Substitutions in a minibinder against a Pseudomonas DUF1652 protein

The surface that the binder covers is a largely hydrophobic patch formed by helices of the target, a DUF1652 domain-containing protein from Pseudomonas. A loop near the target's N-terminus borders the patch, as do two arginines on strands. All structures and binding changes described here are computational predictions, not experimental observations.

Target sequence: MRNRVERMSLCSYVQAFFPMNFDVTLDRSDVNPDHRVLTVRDAVTHNTAVYEGPLLAIIDICSMGDIAARMCSQLAEQATGPRKSHLEMRQRA

Starting binder, 85 residues: MDDKEILIKLYKLLLKYFKSDDSDVEKAFKKIIKSLKKSKKKYKNVKKIAKKILKQFLKNPEIDDDIMEELFREDKDFFIELLKN

Predicted complex (target, then binder):
Amino acid sequence: MRNRVERMSLCSYVQAFFPMNFDVTLDRSDVNPDHRVLTVRDAVTHNTAVYEGPLLAIIDICSMGDIAARMCSQLAEQATGPRKSHLEMRQRA
Amino acid sequence: MDDKEILIKLYKLLLKYFKSDDSDVEKAFKKIIKSLKKSKKKYKNVKKIAKKILKQFLKNPEIDDDIMEELFREDKDFFIELLKN
């Protein structure tokens, strides 16, 4: 119970880089303990984008801004052609 | 207030209130603050994203009116700069 004393989570921080209708989740990487897996889902279309990378890249405003722009472009591309590119979008950085 | 100073103040605020069992996150914030203090880089368009981050921080339901008054009192100019409008 006391562990909920945090005033801001990392997900809440990352949410600032995305529209409010996007669901943001952040998990530890099972493979690399310095990495996080960022998953962003457009709550309207249900399309998703995934990024895995260093925690520092996610917290740095400049690099996170670049990551978010790429993820939003991926989600926009899925909205026009959702079936063909789903697996390919998971692989992109 | 320049963009570098805005970033440093923002990260210090987040570090103060971003308490978790994940010490890696705290270390990452400290590293970024240290790097910013040494950097001679010119930062662009920081106010827009810093404002969004601050708004996300303030959405926490555990931040009541008393905590808001304390935050504002600690660094009034920073909050006015980012939250005007």
């Amino acid at each position: 119970m006391r562990n909920r004393v945090e005033r801001m989570s990392l997900c809440s921080y990352v949410q600032a880089f995305f529209p409010m209708n996007f669901d943001v989740t952040l998990d530890r990487s099972d493979v690399n303990p310095d990495h996080r897996v960022l998953t962003v889902r457009d709550a309207v279309t249900h399309n998703t984008a995934v990024y895995e990378g260093p925690l520092l890249a996610i917290i740095d405003i400049c690099s996170m801004g670049d990551i978010a722009a790429r993820m939003c472009s991926q989600l926009a591309e899925q909205a026009t052609g959702p079936r063909k590119s789903h697996l390919e979008m998971r692989q992109r950085a | 207030m320049d963009d570098k100073e805005i970033l440093i103040k923002l990260y210090k605020l987040l570090l103060k209130y971003f308490k978790s069992d994940d010490s890696d996150v705290e270390k990452a914030f400290k590293k970024i603050i240290k790097s910013l203090k040494k950097s001679k880089k010119k930062y662009k368009n920081v106010k827009k994203i810093a404002k969004k981050i601050l708004k996300q921080f303030l959405k926490n339901p555990e931040i009541d009116d008393d905590i808001m008054e304390e935050l504002f009192r600690e660094d009034k100019d920073f909050f006015i700069e980012l939250l005007k409008n």

At the start, the binder's first three helices gather around target Y13, F17, L55, L56, I59 and I61, and binder D22 forms salt bridges with target R28 and R36. Each trial is made on, and compared with, the best design so far, called the parent. Substitution positions always refer to the binder.

Trial 1 substitutes F to M at position 18, F to Y at position 29 and F to L at position 57. The result is expected to be a stronger binder. In the loop after the binder's first helix, F18 lay against target M8, S9 and L10, whereas M18 touches S9 and Y13. Binder Y29 keeps the contact with target I59, and L57 gives up the phenylalanine's contact with target M8. A flexible methionine may fit beside the target tyrosine more easily than a rigid ring, though no substitution can be credited alone. All three are carried forward.

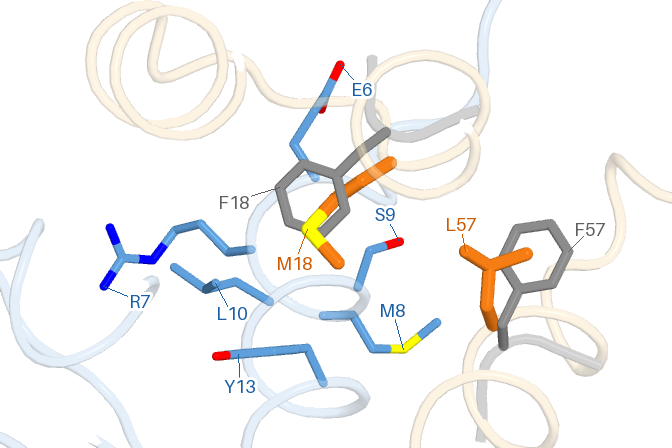
F to M at position 18 and F to L at position 57 near target M8, S9, L10 and Y13, with old side chains gray, new ones orange and target residues blue. Here and below, any dashes link polar atoms that lie close in one sampled model; the text follows the consensus of the predictions, so the two can differ.

Trial 2 combines Y to F at position 11 with D to Y at position 21, and is predicted to bind far worse. In the parent, Y11 on the first helix rests against target I59 and I61 and hydrogen bonds to their backbone, while loop residue D21 sits near the like charge of target E6. The variant cannot be placed on the target with confidence. Phenylalanine lacks the hydroxyl for those hydrogen bonds, a plausible cause, although the new tyrosine may contribute.

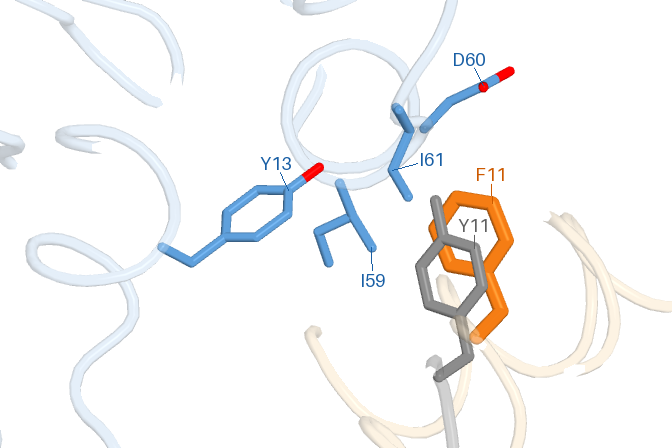
Y to F at position 11, with target Y13, I59, D60 and I61.

Trial 3 makes L to Y at position 14, I to V at position 53 and E to A at position 62. Together they are expected to reduce affinity sharply. Binder Y14 still meets target Y13. On the third helix, I53 reached target Y13, A16, F17 and I61, but the shorter valine keeps only Y13 and F17. Binder A62 loses a faint contact with target V5. A less well filled hydrophobic patch could explain part of the loss.

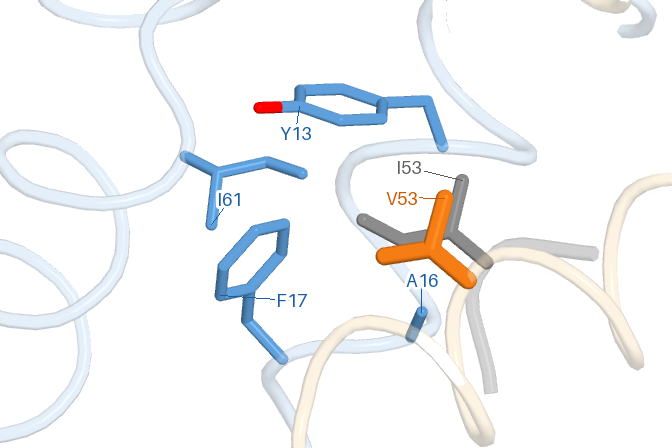
I to V at position 53, with target Y13, A16, F17 and I61.

Trial 4 has a single substitution, L to H at position 14, which is predicted to diminish binding greatly. The histidine keeps leucine's contact with target Y13, and also touches target M8 and hydrogen bonds to its backbone. Meanwhile, binder Q56 loses its hydrogen bond to the backbone of target S12. This first-helix site seems to suit an aliphatic side chain, and an added hydrogen bond apparently cannot pay for putting a polar ring there.

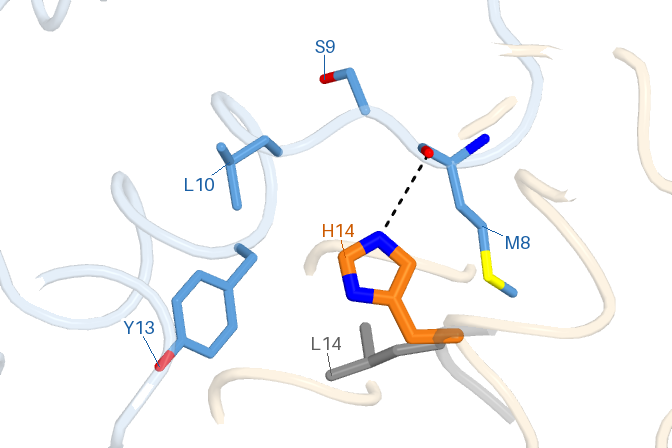
L to H at position 14, with target M8, S9, L10 and Y13.

Trial 5 introduces L to E at position 7 and Y to E at position 43. This variant is expected to be a much weaker binder. The parent's L7 leans on target I61, and its loop residue Y43 on target C62. With two glutamates, no reliable bound arrangement emerges. Burying carboxylates against nonpolar side chains is probably costly, though the two effects cannot be separated.

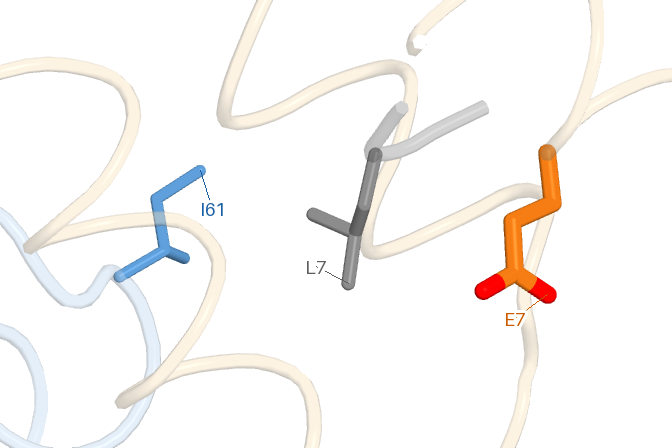
L to E at position 7, with target I61.

In trial 6, K to Y at position 19, A to W at position 28 and K to W at position 52 are predicted to make binding far worse. Binder Y19 grazes target S9 and L10, where lysine grazed V5 and E6. Binder W28 adds target L56 to alanine's contact with I59, and W52 adds target F17 to lysine's contact with A16. However, the binder shifts, losing the hydrogen bond from its Y11 to the target I59 backbone and the salt bridge from its D24 to target R28. The large rings may be displacing it.

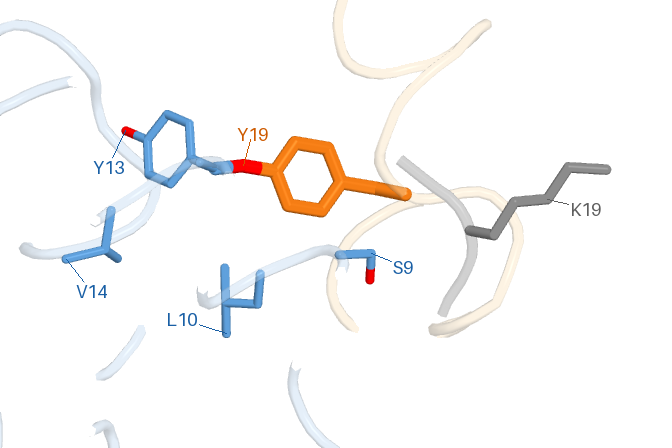
K to Y at position 19, with target S9, L10, Y13 and V14.

Trial 7 pairs Y to F at position 11 with L to Y at position 14, and affinity is expected to fall steeply. The parent uses these residues to hold target I59, I61 and Y13, and the variant's placement is too uncertain to assign contacts. Both designs lacking the hydroxyl at position 11 share this uncertainty, which suggests an anchoring role, but each carries a second substitution.

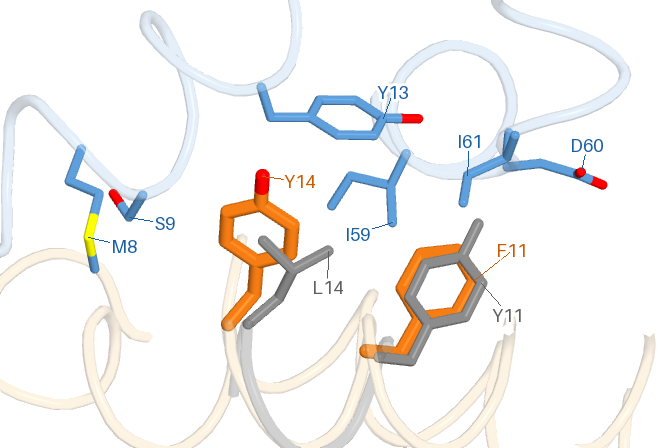
Y to F at position 11 and L to Y at position 14, with target M8, Y13, I59 and I61.

Trial 8 tests V to A at position 25 and E to I at position 62. The pair is predicted to diminish binding. On the second helix, V25 sat against target L55, while alanine only brushes L55 and I59. Binder I62 makes firmer contact with target V5 than glutamate did. That gain may not offset the thinner cover over target L55, or the glutamate may itself be useful.

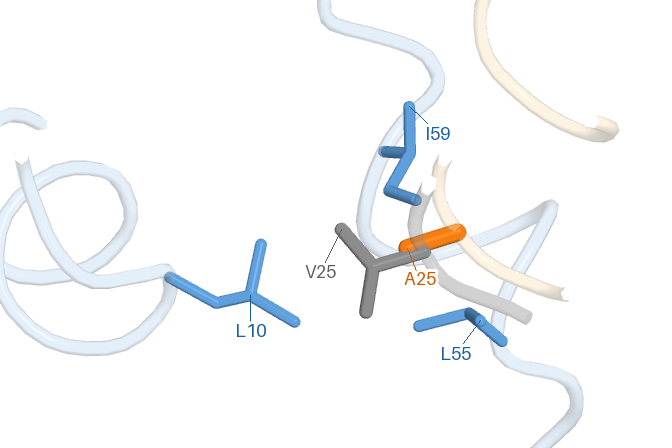
V to A at position 25, with target L10, L55 and I59.

Trial 9, P to V at position 61, is expected to enhance affinity. The proline, in the loop after the third helix, had no lasting contact with the target, whereas valine nestles against target R7 and M8. Binder Y17 gains a backbone-to-backbone hydrogen bond with target M8, and binder K19 and L10 now meet target R7 and I61, respectively. Binder Y11 loses its bond to target I59, and binder I53 leaves target A16. Valine seems to help hold the target's N-terminal loop against the binder, and it joins the parent.

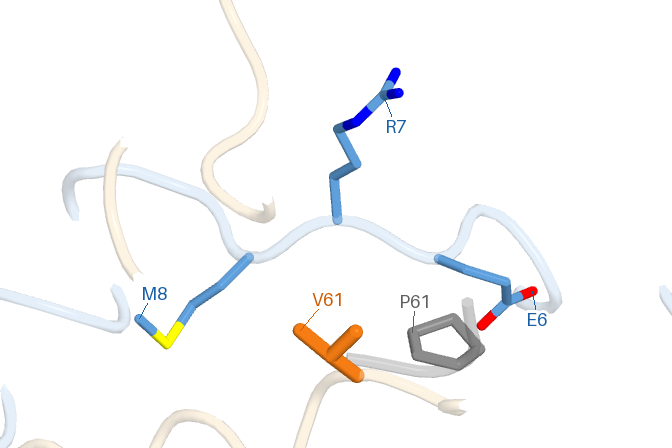
P to V at position 61, with target E6, R7 and M8.

Trial 10 changes E to S at position 62 and is predicted to bind worse. Glutamate only skimmed target R4 and E6, and serine makes no persistent contact. Nearby, binder N60 loses target M8 and binder V61 loses target R7. The effect may be indirect, through the shape of this binder loop, since the contacts of position 62 itself explain little.

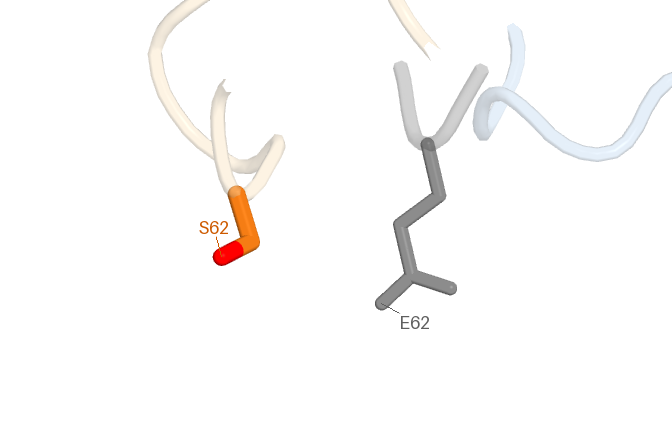
E to S at position 62, with no target residue close enough to be drawn.

Trial 11 brings together L to A at position 14, K to I at position 19 and E to Y at position 62. A far weaker binder is expected. Binder A14 no longer reaches target Y13. Binder K19 lay along target R7 and S9 and shared a backbone hydrogen bond with M8, but isoleucine hardly meets M8. Binder Y62 stays peripheral, near target R4, and binder Y17 loses its backbone bond to target M8. A gap beside target Y13 and a looser hold on the loop are both plausible causes.

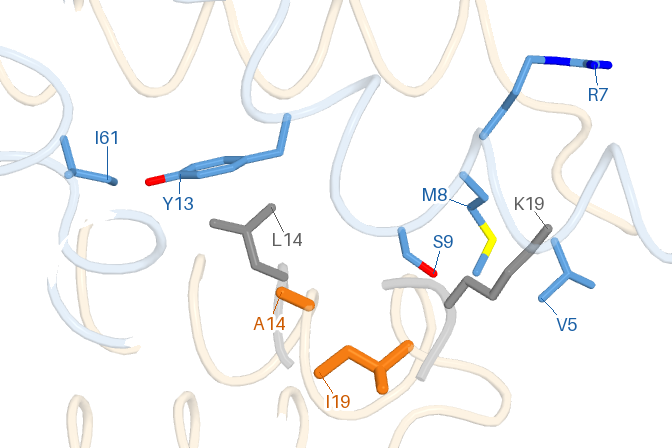
K to I at position 19 and L to A at position 14, with target R7, M8, S9 and Y13.

In trial 12, L to A at position 57 is predicted to diminish binding severely. In the current parent, this third-helix leucine touches target M8. Alanine does too, but binder N60 loses target M8, binder V61 loses target R7, and binder Q56 bonds to target S12 differently, no longer through the target's backbone. Leucine's bulk probably supports the fit around the methionine in a way that a methyl group cannot.

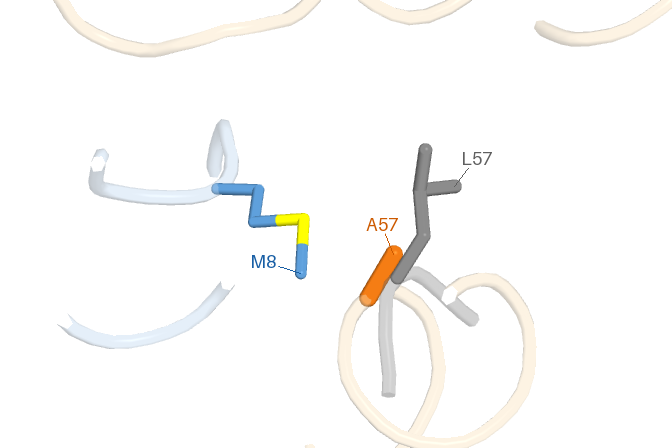
L to A at position 57, with target M8.

Trial 13 makes I to M at position 32, I to W at position 53 and E to W at position 62, a set expected to reduce affinity. Binder M32 retains target L56, I59 and D60. Binder W53 keeps target Y13, F17 and I61, adds A16 and hydrogen bonds to the Y13 backbone, while W62 only brushes target S12 and Q15. The binder moves, and its L7, A28 and Y43 lose target I61, I59 and C62, respectively. Extra bulk may win local contacts at the expense of the wider fit.

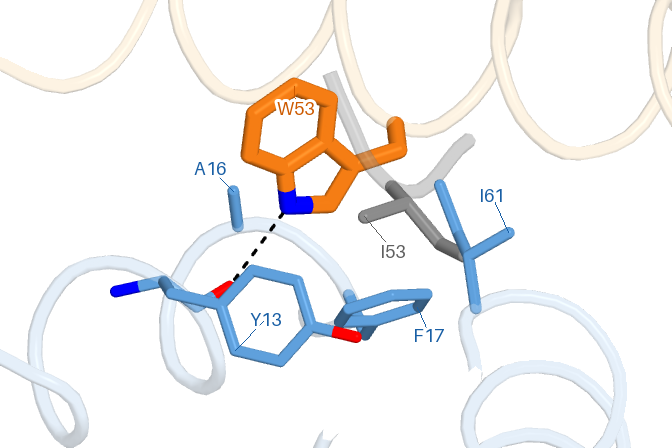
I to W at position 53, with target Y13, A16, F17 and I61.

Trial 14 substitutes Y to T at position 17 and V to F at position 61. The variant is predicted to bind much worse. Binder T17 preserves the backbone hydrogen bond with target M8. Binder F61 meets target V5 in place of valine's R7 and M8, and binder N60 also loses M8. The ring may be too large for valine's niche, although removing the tyrosine could matter too.

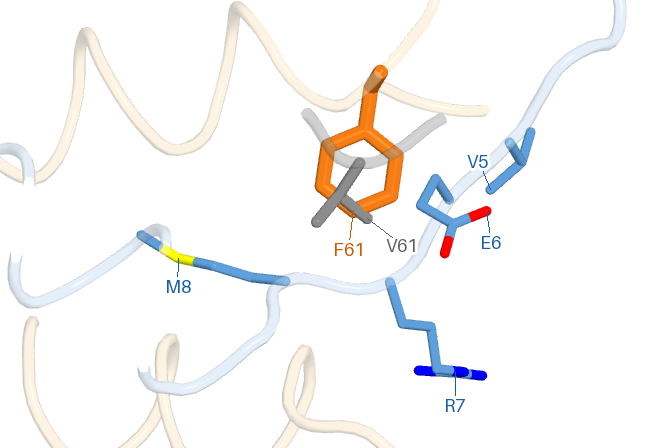
V to F at position 61, with target V5, E6, R7 and M8.

Trial 15 combines L to Y at position 14 with L to A at position 57, and is expected to reduce affinity greatly. Binder Y14 touches target M8 as well as Y13 and hydrogen bonds to S12, while A57 still touches M8. The binder shifts, its Y17 loses the backbone bond to target M8, and its M18 also leaves that residue. Alanine at position 57 was already costly alone, so this shows only that tyrosine does not rescue it.

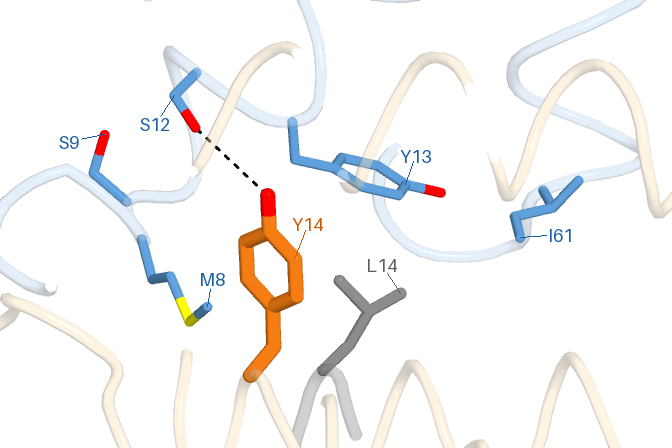
L to Y at position 14, with target M8, S9, S12, Y13 and I61.

Trial 16 changes K to D at position 19 and L to T at position 36. These are predicted to boost binding. Binder D19 keeps the backbone hydrogen bond with target M8 but drops lysine's contacts with target R7 and S9. Position 36, on the second helix, has no regular target contact before or after, and binder I32 loses target L56. The contacts do not explain the gain. Replacing a positive charge with a negative one near target R7 might help, though no salt bridge appears and the threonine may contribute. Both substitutions are carried forward.

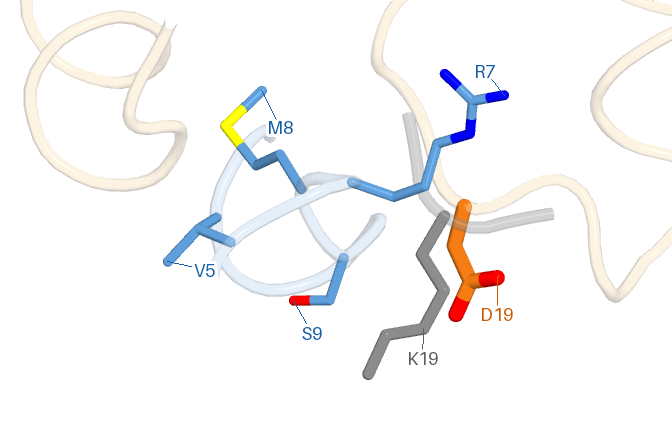
K to D at position 19, with target V5, R7, M8 and S9.

Trial 17, D to E at position 24, is expected to leave affinity about the same. On the second helix, aspartate formed a salt bridge with target R28 but also lay near the like charge of target D34. Glutamate has neither interaction and only grazes target R36 and L55. The lost attraction and relieved repulsion may cancel. The parent keeps its aspartate.

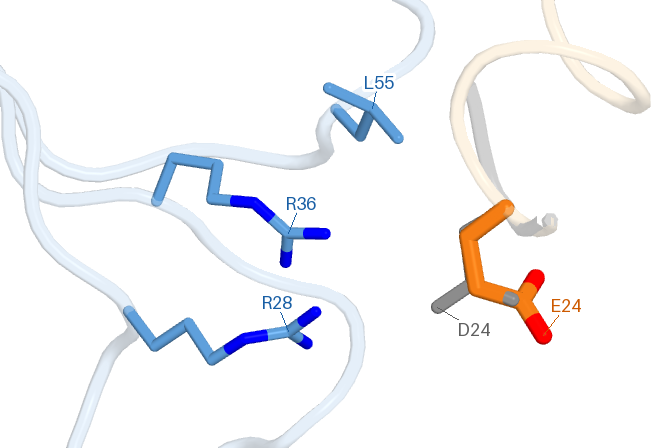
D to E at position 24, with target R28, R36 and L55.

With L to Y at position 10, trial 18 is predicted to bind far worse. This first-helix leucine rested on target I61, but tyrosine finds no stable contact. Binder A28 and Y43 lose target I59 and C62, and binder Q56 loses its bond to the target S12 backbone, although binder D24 gains a salt bridge with target R36. The ring probably does not fit leucine's space and disturbs the surrounding interface.

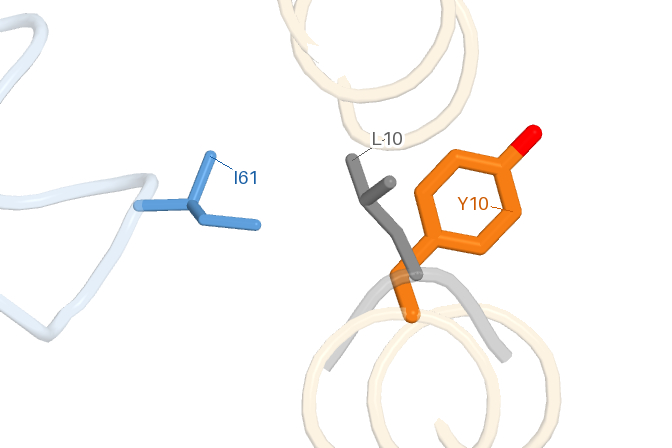
L to Y at position 10, with target I61.

Trial 19 makes I to R at position 32, I to L at position 49 and F to V at position 79. The outcome is expected to be a much weaker binder. Binder R32 keeps target I59 and D60, adding a salt bridge with D60 and a hydrogen bond to the target L56 backbone. Binder L49 keeps target F17 and I61 and adds G65. Position 79, on the fifth helix, makes no sustained target contact, so shrinking it may affect the binder's own fold. Binder N60 and V61 lose target M8 and R7, respectively. The new polar bonds evidently do not compensate, and no single cause is isolated.

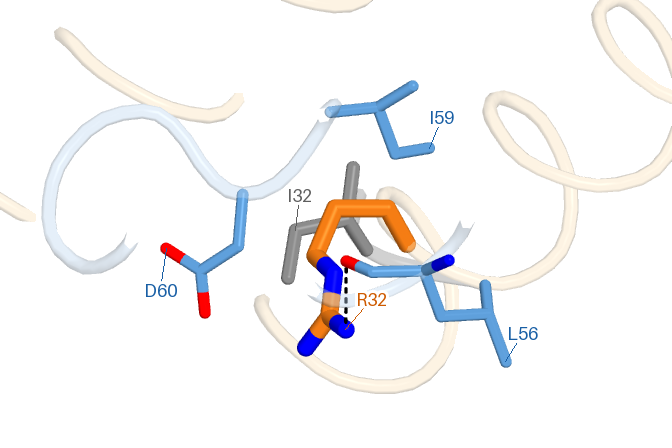
I to R at position 32, with target L56, I59 and D60.

The best design overall comes from trial 16. It carries M18, D19, Y29, T36, L57 and V61, has a confidently modelled interface, and is predicted to bind far better than the starting design.

Final binder: MDDKEILIKLYKLLLKYMDSDDSDVEKAYKKIIKSTKKSKKKYKNVKKIAKKILKQLLKNVEIDDDIMEELFREDKDFFIELLKN

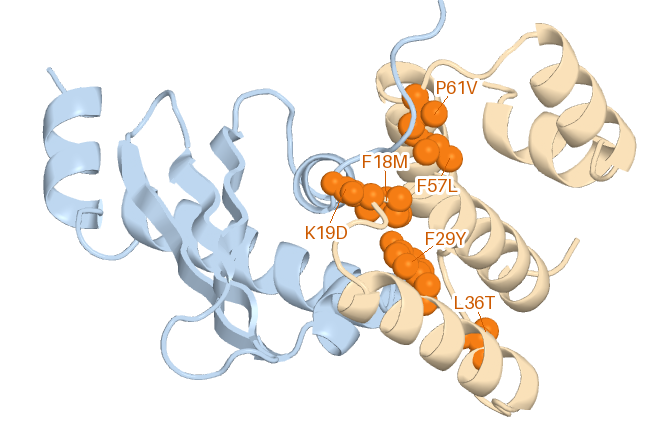
The whole final complex, with the target pale blue, the binder pale orange and side chains that differ from the start as orange spheres.

On the target's helical patch, the predictions favor closely fitted hydrophobic side chains. Binder L7, L10, I49 and I53 surround target I61, with the isoleucines also covering F17, and binder L14 meets target Y13. Binder A28, Y29 and I32 cover target I59, and binder Y43 meets target C62. Tyrosine appears preferable at position 11, where it can hydrogen bond to the target I61 backbone. The evidence for leucine is clearest at positions 10 and 14, where single substitutions were tested.

Along the target's N-terminal loop, the predictions favor leucine at binder position 57 and a compact valine at 61, with M18 and the backbone of positions 17 and 19 also holding target M8. Binder D22 pairs with target R28 and R36, position 24 accepts either acid, and every variant replacing binder E62 is predicted to bind worse. The predictions argue against shrinking position 57, putting rings at 10 or 14 and, less certainly, adding charges or tryptophans over the hydrophobic patch. New local contacts often fail to improve predicted binding when contacts elsewhere are lost.